# Shaping a nanobody against an mRNA interferase

A phenylalanine on a surface loop sits at the heart of this binding site, with residues from all three of a nanobody's binding loops (CDR1, CDR2 and CDR3) gathered around it. It belongs to the target, an mRNA interferase from the Patescibacteria group.

Target sequence: MKPGDIWIVHIPELGTHEQSGVRPAVIVASVTKTIVTIIPCTSNKAALRFPFTLSITPTEKNGLTSTSIALIFHIRAIDTSLLKKKAGELSKKDFASIKKEARKLIG

Starting nanobody: QVQLQESGGGLVQAGGSLRLSCAASERISSIDVMGWFRQGPGKEREFAAAILLRFRVTYYADSVKGRFTISRDNDKNTVYLQMNSLKPDDTAVYYCAAVVLGYYSYGSSLGLIIYWGQGTQVTVSS

Folding the sequences together gives this model.
């Protein structure tokens, strides 16, 4: 597991609805051996109307099956036990675009 | 489920100011982004301003930067849009929006949920 990988992750939901499930996420950085920073993805293209979102086109190498929207505003740290399966790897171009946008959150 | 209630719209002369409010219902801790969009006569709904609630980062469309300020009430599920130096081109219906990263069991899409308010009219006369 390394920066720029796409992993299928289990992200626990908070709120009034009990839900479980998995979604693609971009691995941004390892924080510790057991904690990783990720950016979750959605198939809902309406997300592109908001800032801090980027479209990722599926490729053979990235393992996505449809156009996915990186939700950069939802960047978060998770326990590595929530990483279920590697789907693939982003291109250098796509990962660089995501990092550039994410830097604005620190800014 | 998030419900959004906008208020504060009205008629104002050019150069004037208005403050819009958007109150969100329960589940504010699950909301990633709140923001304002606007739709002028004969135009598509366009982004105006957003606040990222976890990071306390604000972001503005170029057309409103420096004139509009988005903020939140720390004690309430409410965001505000302070609109100064209003121009006739700011005439629009202003919509509050909230973005929740939702994931529903069995049959739910792996998705983002966007909640919209009903809109509040802002009219700027010359």

That residue is the target's Phe73. In the starting model, CDR1 meets it along with target Phe50 and His74, while CDR2 extends over target Pro51, Phe52, Ile75 and Leu105. The long CDR3 reaches across to target Arg23, Thr42 and Asn44.

All structures here are models, and each verdict on binding comes from computation rather than measurement. Every design is made from the best one so far, called the parent sequence, and compared with it. Mutations are always in the nanobody.

1. Valine 33 to isoleucine, together with glycine 107 to aspartate, improves the modelled interface. In CDR1, Ile33 rests against target Phe50 and Phe73 just as valine does, and its extra carbon may fill the space by those rings more fully. Position 107 in CDR3 has no lasting contact with the target before or after. Neither mutation can be credited alone, and both enter the parent sequence.

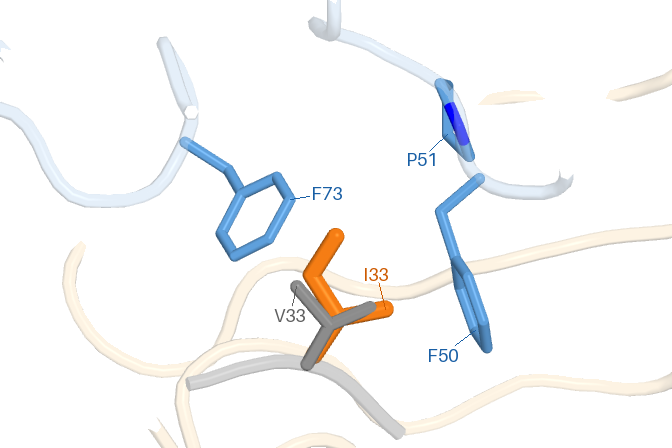
Valine 33 to isoleucine, with the old side chain in gray, the new one in orange and target Phe50, Pro51 and Phe73 in blue. In every panel, a dashed line is a polar contact in that particular model; only those that persist from model to model count as bonds in the text.

2. Aspartate 32 to glycine with leucine 112 to proline underperforms in silico. Asp32 in CDR1 lies against target Phe73 and hydrogen-bonds to His74, whereas glycine only grazes them. In CDR3, Pro112 stays beside target Thr42 and makes a backbone hydrogen bond to Asn44, but gives up leucine's contacts with Ala47 and Leu71. Either loss could be responsible.

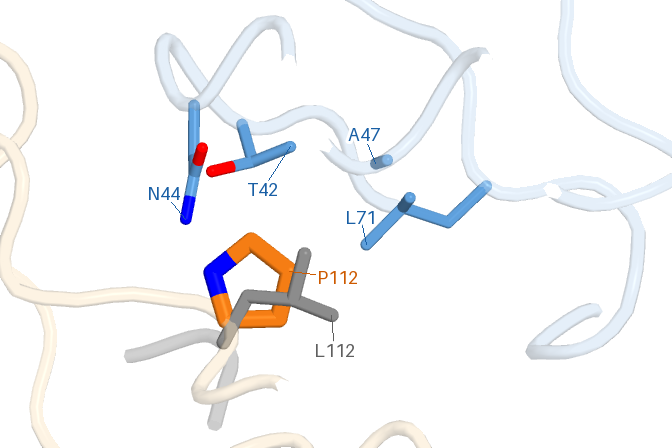
Leucine 112 to proline beside target Thr42, Asn44, Ala47 and Leu71.

3. With valine 99 to tyrosine and serine 109 to proline, both in CDR3, the modelled interface deteriorates sharply. Tyr99 keeps valine's partners, target Phe50 and Phe73, and adds Leu71, but the nanobody's Ala97 loses touch with Phe50. Position 109 only skims the target in either form. The large ring may crowd a snug spot, or proline may restrict the loop.

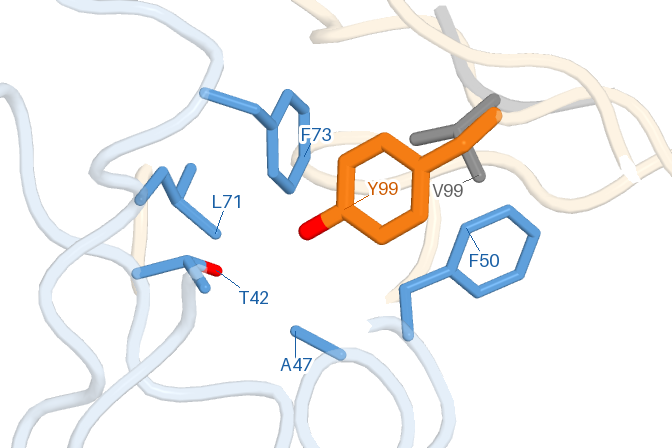
Valine 99 to tyrosine near target Phe50, Leu71 and Phe73.

4. Tyrosine 59 to tryptophan is computed to be roughly neutral. The larger CDR2 ring still covers target Pro51 and Phe52 and now reaches Lys104. Elsewhere, the nanobody gains a contact with target Arg49 while losing others with Leu105 and Asn44. These shifts may cancel out, and the parent sequence keeps tyrosine.

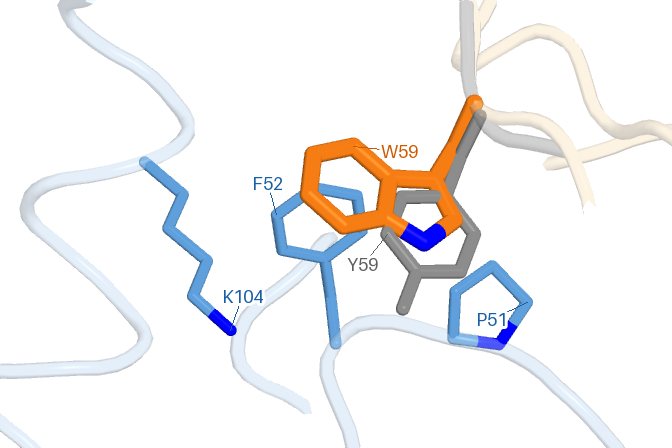
Tyrosine 59 to tryptophan with target Pro51, Phe52 and Lys104.

5. Leucine 52 to valine outperforms the parent sequence in silico by a wide margin. This CDR2 position touches target Phe52, Phe73 and Leu105 with either side chain, and the only addition is between framework Trp116 and target Arg49. The contacts hardly explain so large a gain, though compact valine may let the surfaces settle together more comfortably. Val52 is carried forward.

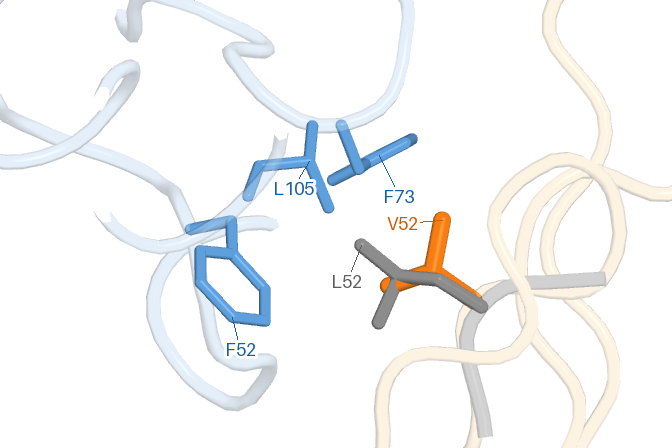
Leucine 52 to valine among target Phe52, Phe73 and Leu105.

6. Glycine 102 to threonine leaves the modelled interface about as good as before. Where glycine merely brushes target Arg23, threonine makes a backbone hydrogen bond to it. The bond brings no clear predicted benefit, perhaps because water can satisfy the same groups, so CDR3 retains Gly102.

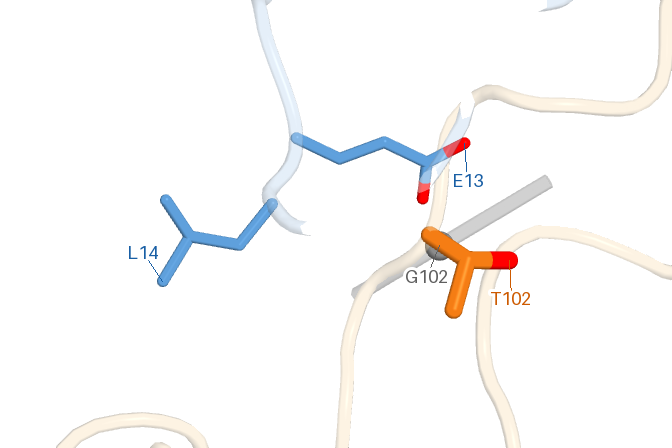
Glycine 102 to threonine, shown with target Glu13 and Leu14.

7. Serine 109 to glycine performs on a par with the parent sequence in silico. Ser109 has no steady partner on the target in that model, and glycine makes only a glancing contact with target Ser43. The serine side chain appears to contribute little, and the mutation is not adopted.

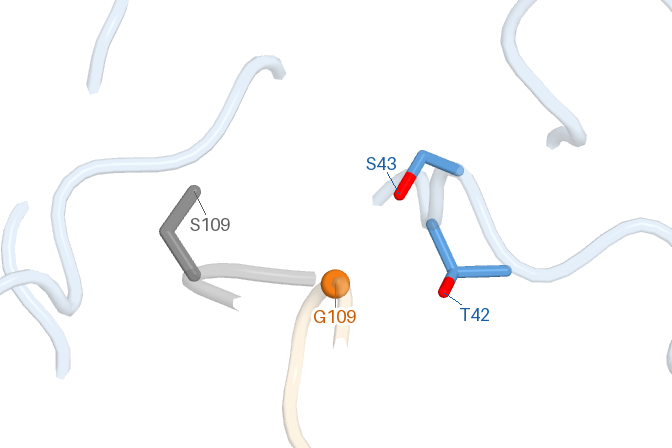
Serine 109 to glycine near target Thr42 and Ser43, with the old binder laid onto the new pose.

8. Isoleucine 33 to leucine is computed to be unfavorable. Leucine preserves the contacts with target Phe50 and Phe73 and even adds Pro51, so lost partners do not explain the result. Both isoleucine and the original valine branch next to the backbone, and that shape may suit this spot better.

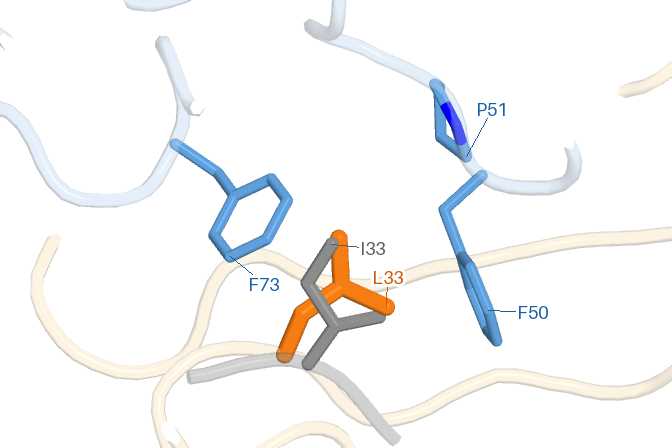
Isoleucine 33 to leucine beside target Phe50, Pro51 and Phe73.

9. Glycine 111 to arginine makes little computed difference. The CDR3 glycine lightly touches target Arg23, while arginine finds no stable partner. The nanobody's Leu101 also slips away from target Arg23 and Pro40, at no evident cost. The new charge probably faces solvent, and the parent sequence stays unchanged.

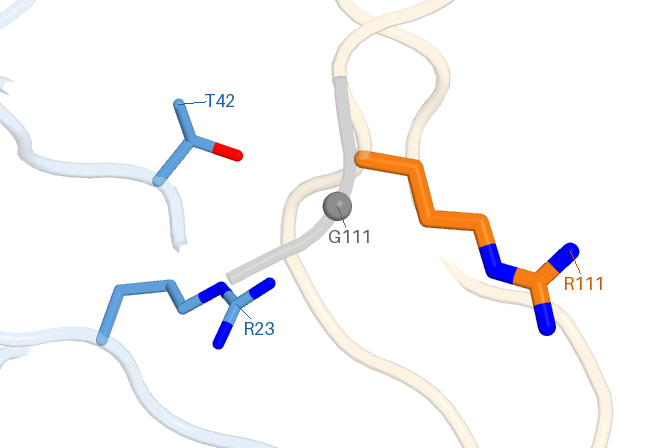
Glycine 111 to arginine near target Arg23 and Thr42.

10. On changing leucine 112 to tyrosine, the modelled interface deteriorates. Tyrosine holds on to target Thr42 and Leu71 and the backbone hydrogen bond to Asn44, but loses Ala47. Nanobody Ala97 also parts from target Phe50, and nanobody Leu101 from target Arg23 and Pro40. A new backbone hydrogen bond between framework Arg45 and target Arg49 does not compensate. The hydroxyl-tipped ring may be awkward to fit into this largely nonpolar patch.

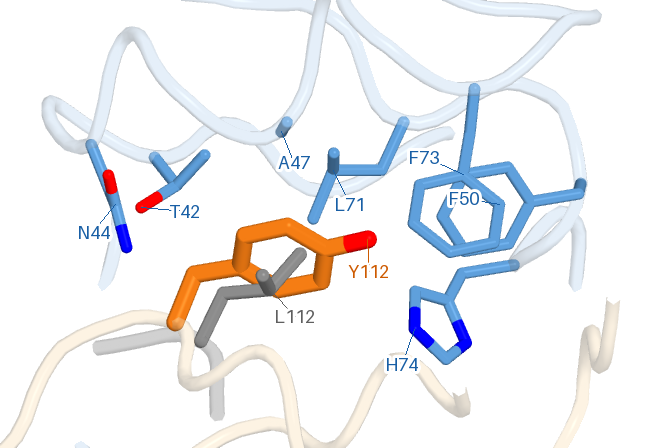
Leucine 112 to tyrosine among target Thr42, Asn44, Ala47, Phe50, Leu71 and Phe73.

11. Phenylalanine 55 to glutamate is computed to be strongly unfavorable. From CDR2, Phe55 nestles against target Ile75 and the helix residues Leu105 and Ile106. Glutamate retains only a faint touch on Leu105. The likely explanation is that a charged carboxylate prefers water to these hydrocarbon side chains and leaves them uncovered.

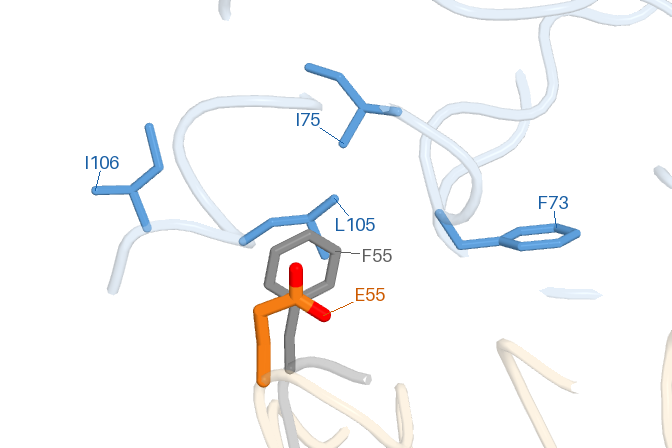
Phenylalanine 55 to glutamate with target Phe73, Ile75, Leu105 and Ile106.

12. The design carrying leucine 101 to glutamate underperforms in silico. Leu101 in CDR3 leans on target Arg23, Pro40, Leu71 and His74. Glutamate forms salt bridges with target Arg23 and Arg76 and a hydrogen bond to His74, but abandons Pro40 and Leu71. Attractive as the charge pairs look, they may not repay the lost nonpolar contact and the cost of stripping water from a carboxylate.

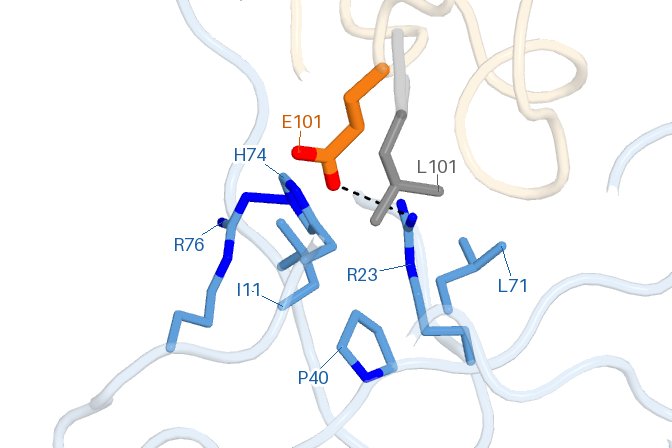
Leucine 101 to glutamate among target Arg23, Pro40, Leu71, His74 and Arg76.

13. Valine 52 to methionine makes the modelled interface deteriorate. Methionine still meets target Phe52 and Leu105, but trades the central Phe73 for Pro51. Since leucine also trails valine here, while keeping Phe73, the common thread seems to be that longer side chains fit less well.

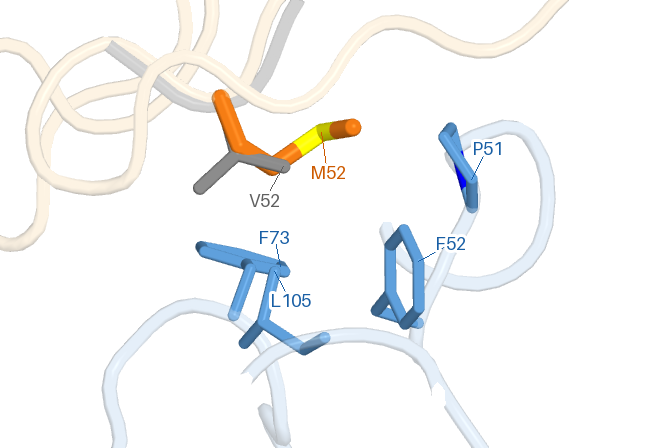
Valine 52 to methionine beside target Pro51, Phe52, Phe73 and Leu105.

14. Pairing valine 57 to tyrosine with serine 108 to asparagine is computed to be unfavorable. In CDR2, Tyr57 adds target Lys104 to valine's contacts with Phe52 and Leu105. In CDR3, Asn108 skims target Val22, Arg23 and Pro24, where serine has no steady contact. Nanobody Tyr103 gains target Gly21 and Arg23, while nanobody Leu101 loses target Pro40. With contacts mostly gained, the cause is unclear.

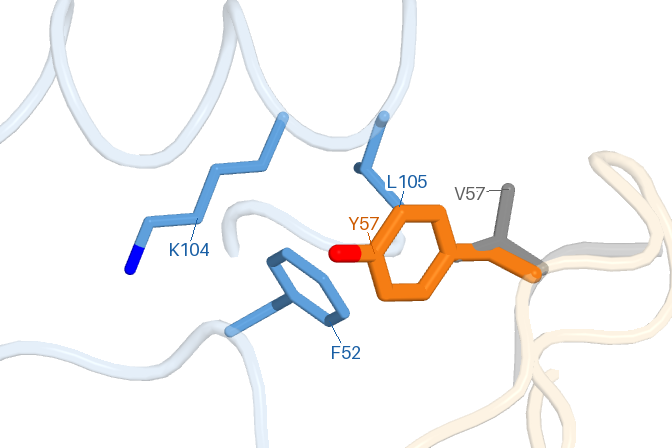
Valine 57 to tyrosine with target Phe52, Lys104 and Leu105.

15. Serine 109 to leucine underperforms badly in silico. Neither side chain has a persistent contact with the target, so the contacts offer no explanation. Given that glycine is tolerated here, a bulky hydrophobic residue may disturb the shape of CDR3.

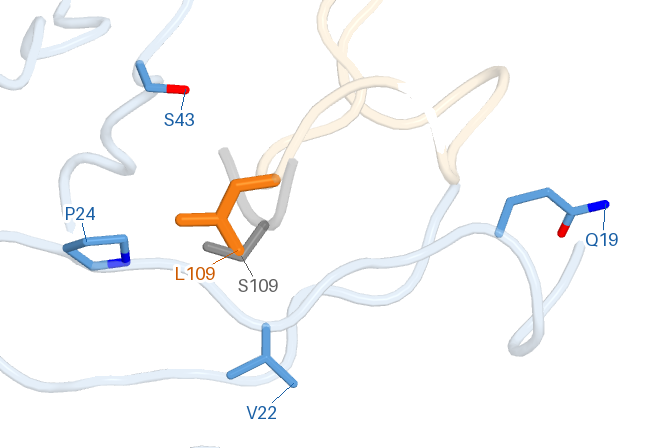
Serine 109 to leucine near target Gln19, Val22, Pro24 and Ser43.

16. With leucine 101 to valine and leucine 112 to phenylalanine, the modelled interface improves. Val101 keeps target Leu71 and His74, releases Arg23 and Pro40, and picks up Phe73. Phe112 retains leucine's contacts and backbone hydrogen bond while spreading onto target Asn44, Phe50 and Phe73. Nearby, nanobody Tyr103 gains target Arg23, and nanobody Ile114 loses target Ala46. A ring without tyrosine's hydroxyl may suit this patch, or the smaller Val101 may make room for it. Their effects cannot be separated, and both mutations are kept.

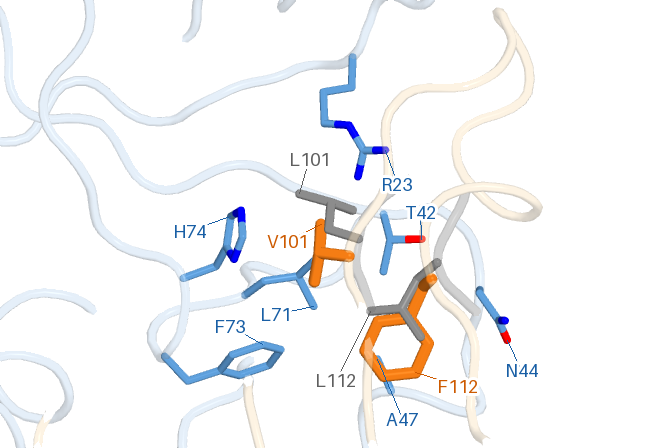
Leucine 101 to valine and leucine 112 to phenylalanine among target Arg23, Thr42, Asn44, Leu71, Phe73 and His74.

That last design is the best overall. It far outperforms the starting nanobody in silico, and its interface is predicted with confidence. It differs from the start by Ile33, Val52, Val101, Asp107 and Phe112.

Final nanobody: QVQLQESGGGLVQAGGSLRLSCAASERISSIDIMGWFRQGPGKEREFAAAIVLRFRVTYYADSVKGRFTISRDNDKNTVYLQMNSLKPDDTAVYYCAAVVVGYYSYDSSLGFIIYWGQGTQVTVSS

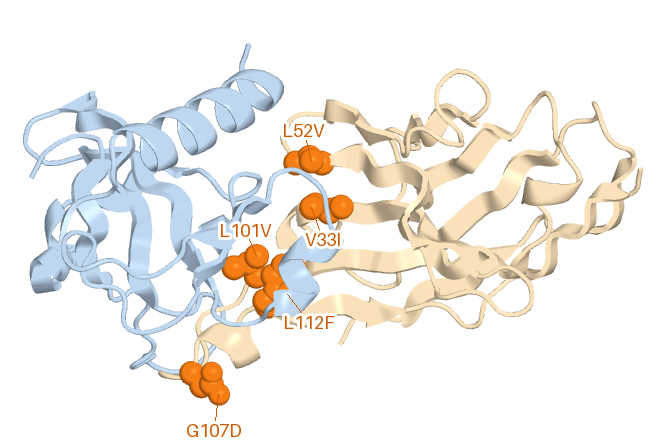
The whole final complex, with the target in pale blue, the nanobody in pale orange and the side chains that differ from the start as orange spheres.

So what does this target want from a binder? The predictions favor a close-fitting nonpolar cover over target Phe50, Phe52, Leu71 and Phe73. In the best design, compact branched side chains at nanobody positions 33, 52, 99 and 101 supply much of it, with the clearest evidence for valine at 52. Aromatic rings complete the cover: Phe55 on the target's Ile75, Leu105 and Ile106 patch, and Phe112, in combination with Val101, over target Ala47, Phe50, Leu71 and Phe73. Polar links accompany this core, from nanobody Asp32 to target His74 and Arg76, and through backbone hydrogen bonds between CDR3 and target Thr42, Ser43 and Asn44, although their individual worth is untested.

The predictions argue against glutamate at nanobody positions 55 and 101, even where salt bridges form, and against longer side chains at 52, leucine at 33 and tyrosine introduced alone at 112. They also favor keeping position 109 small, even when it seems to touch nothing. At this site, a side chain of the appropriate size and shape appears to do more for predicted binding than one that simply reaches more of the target.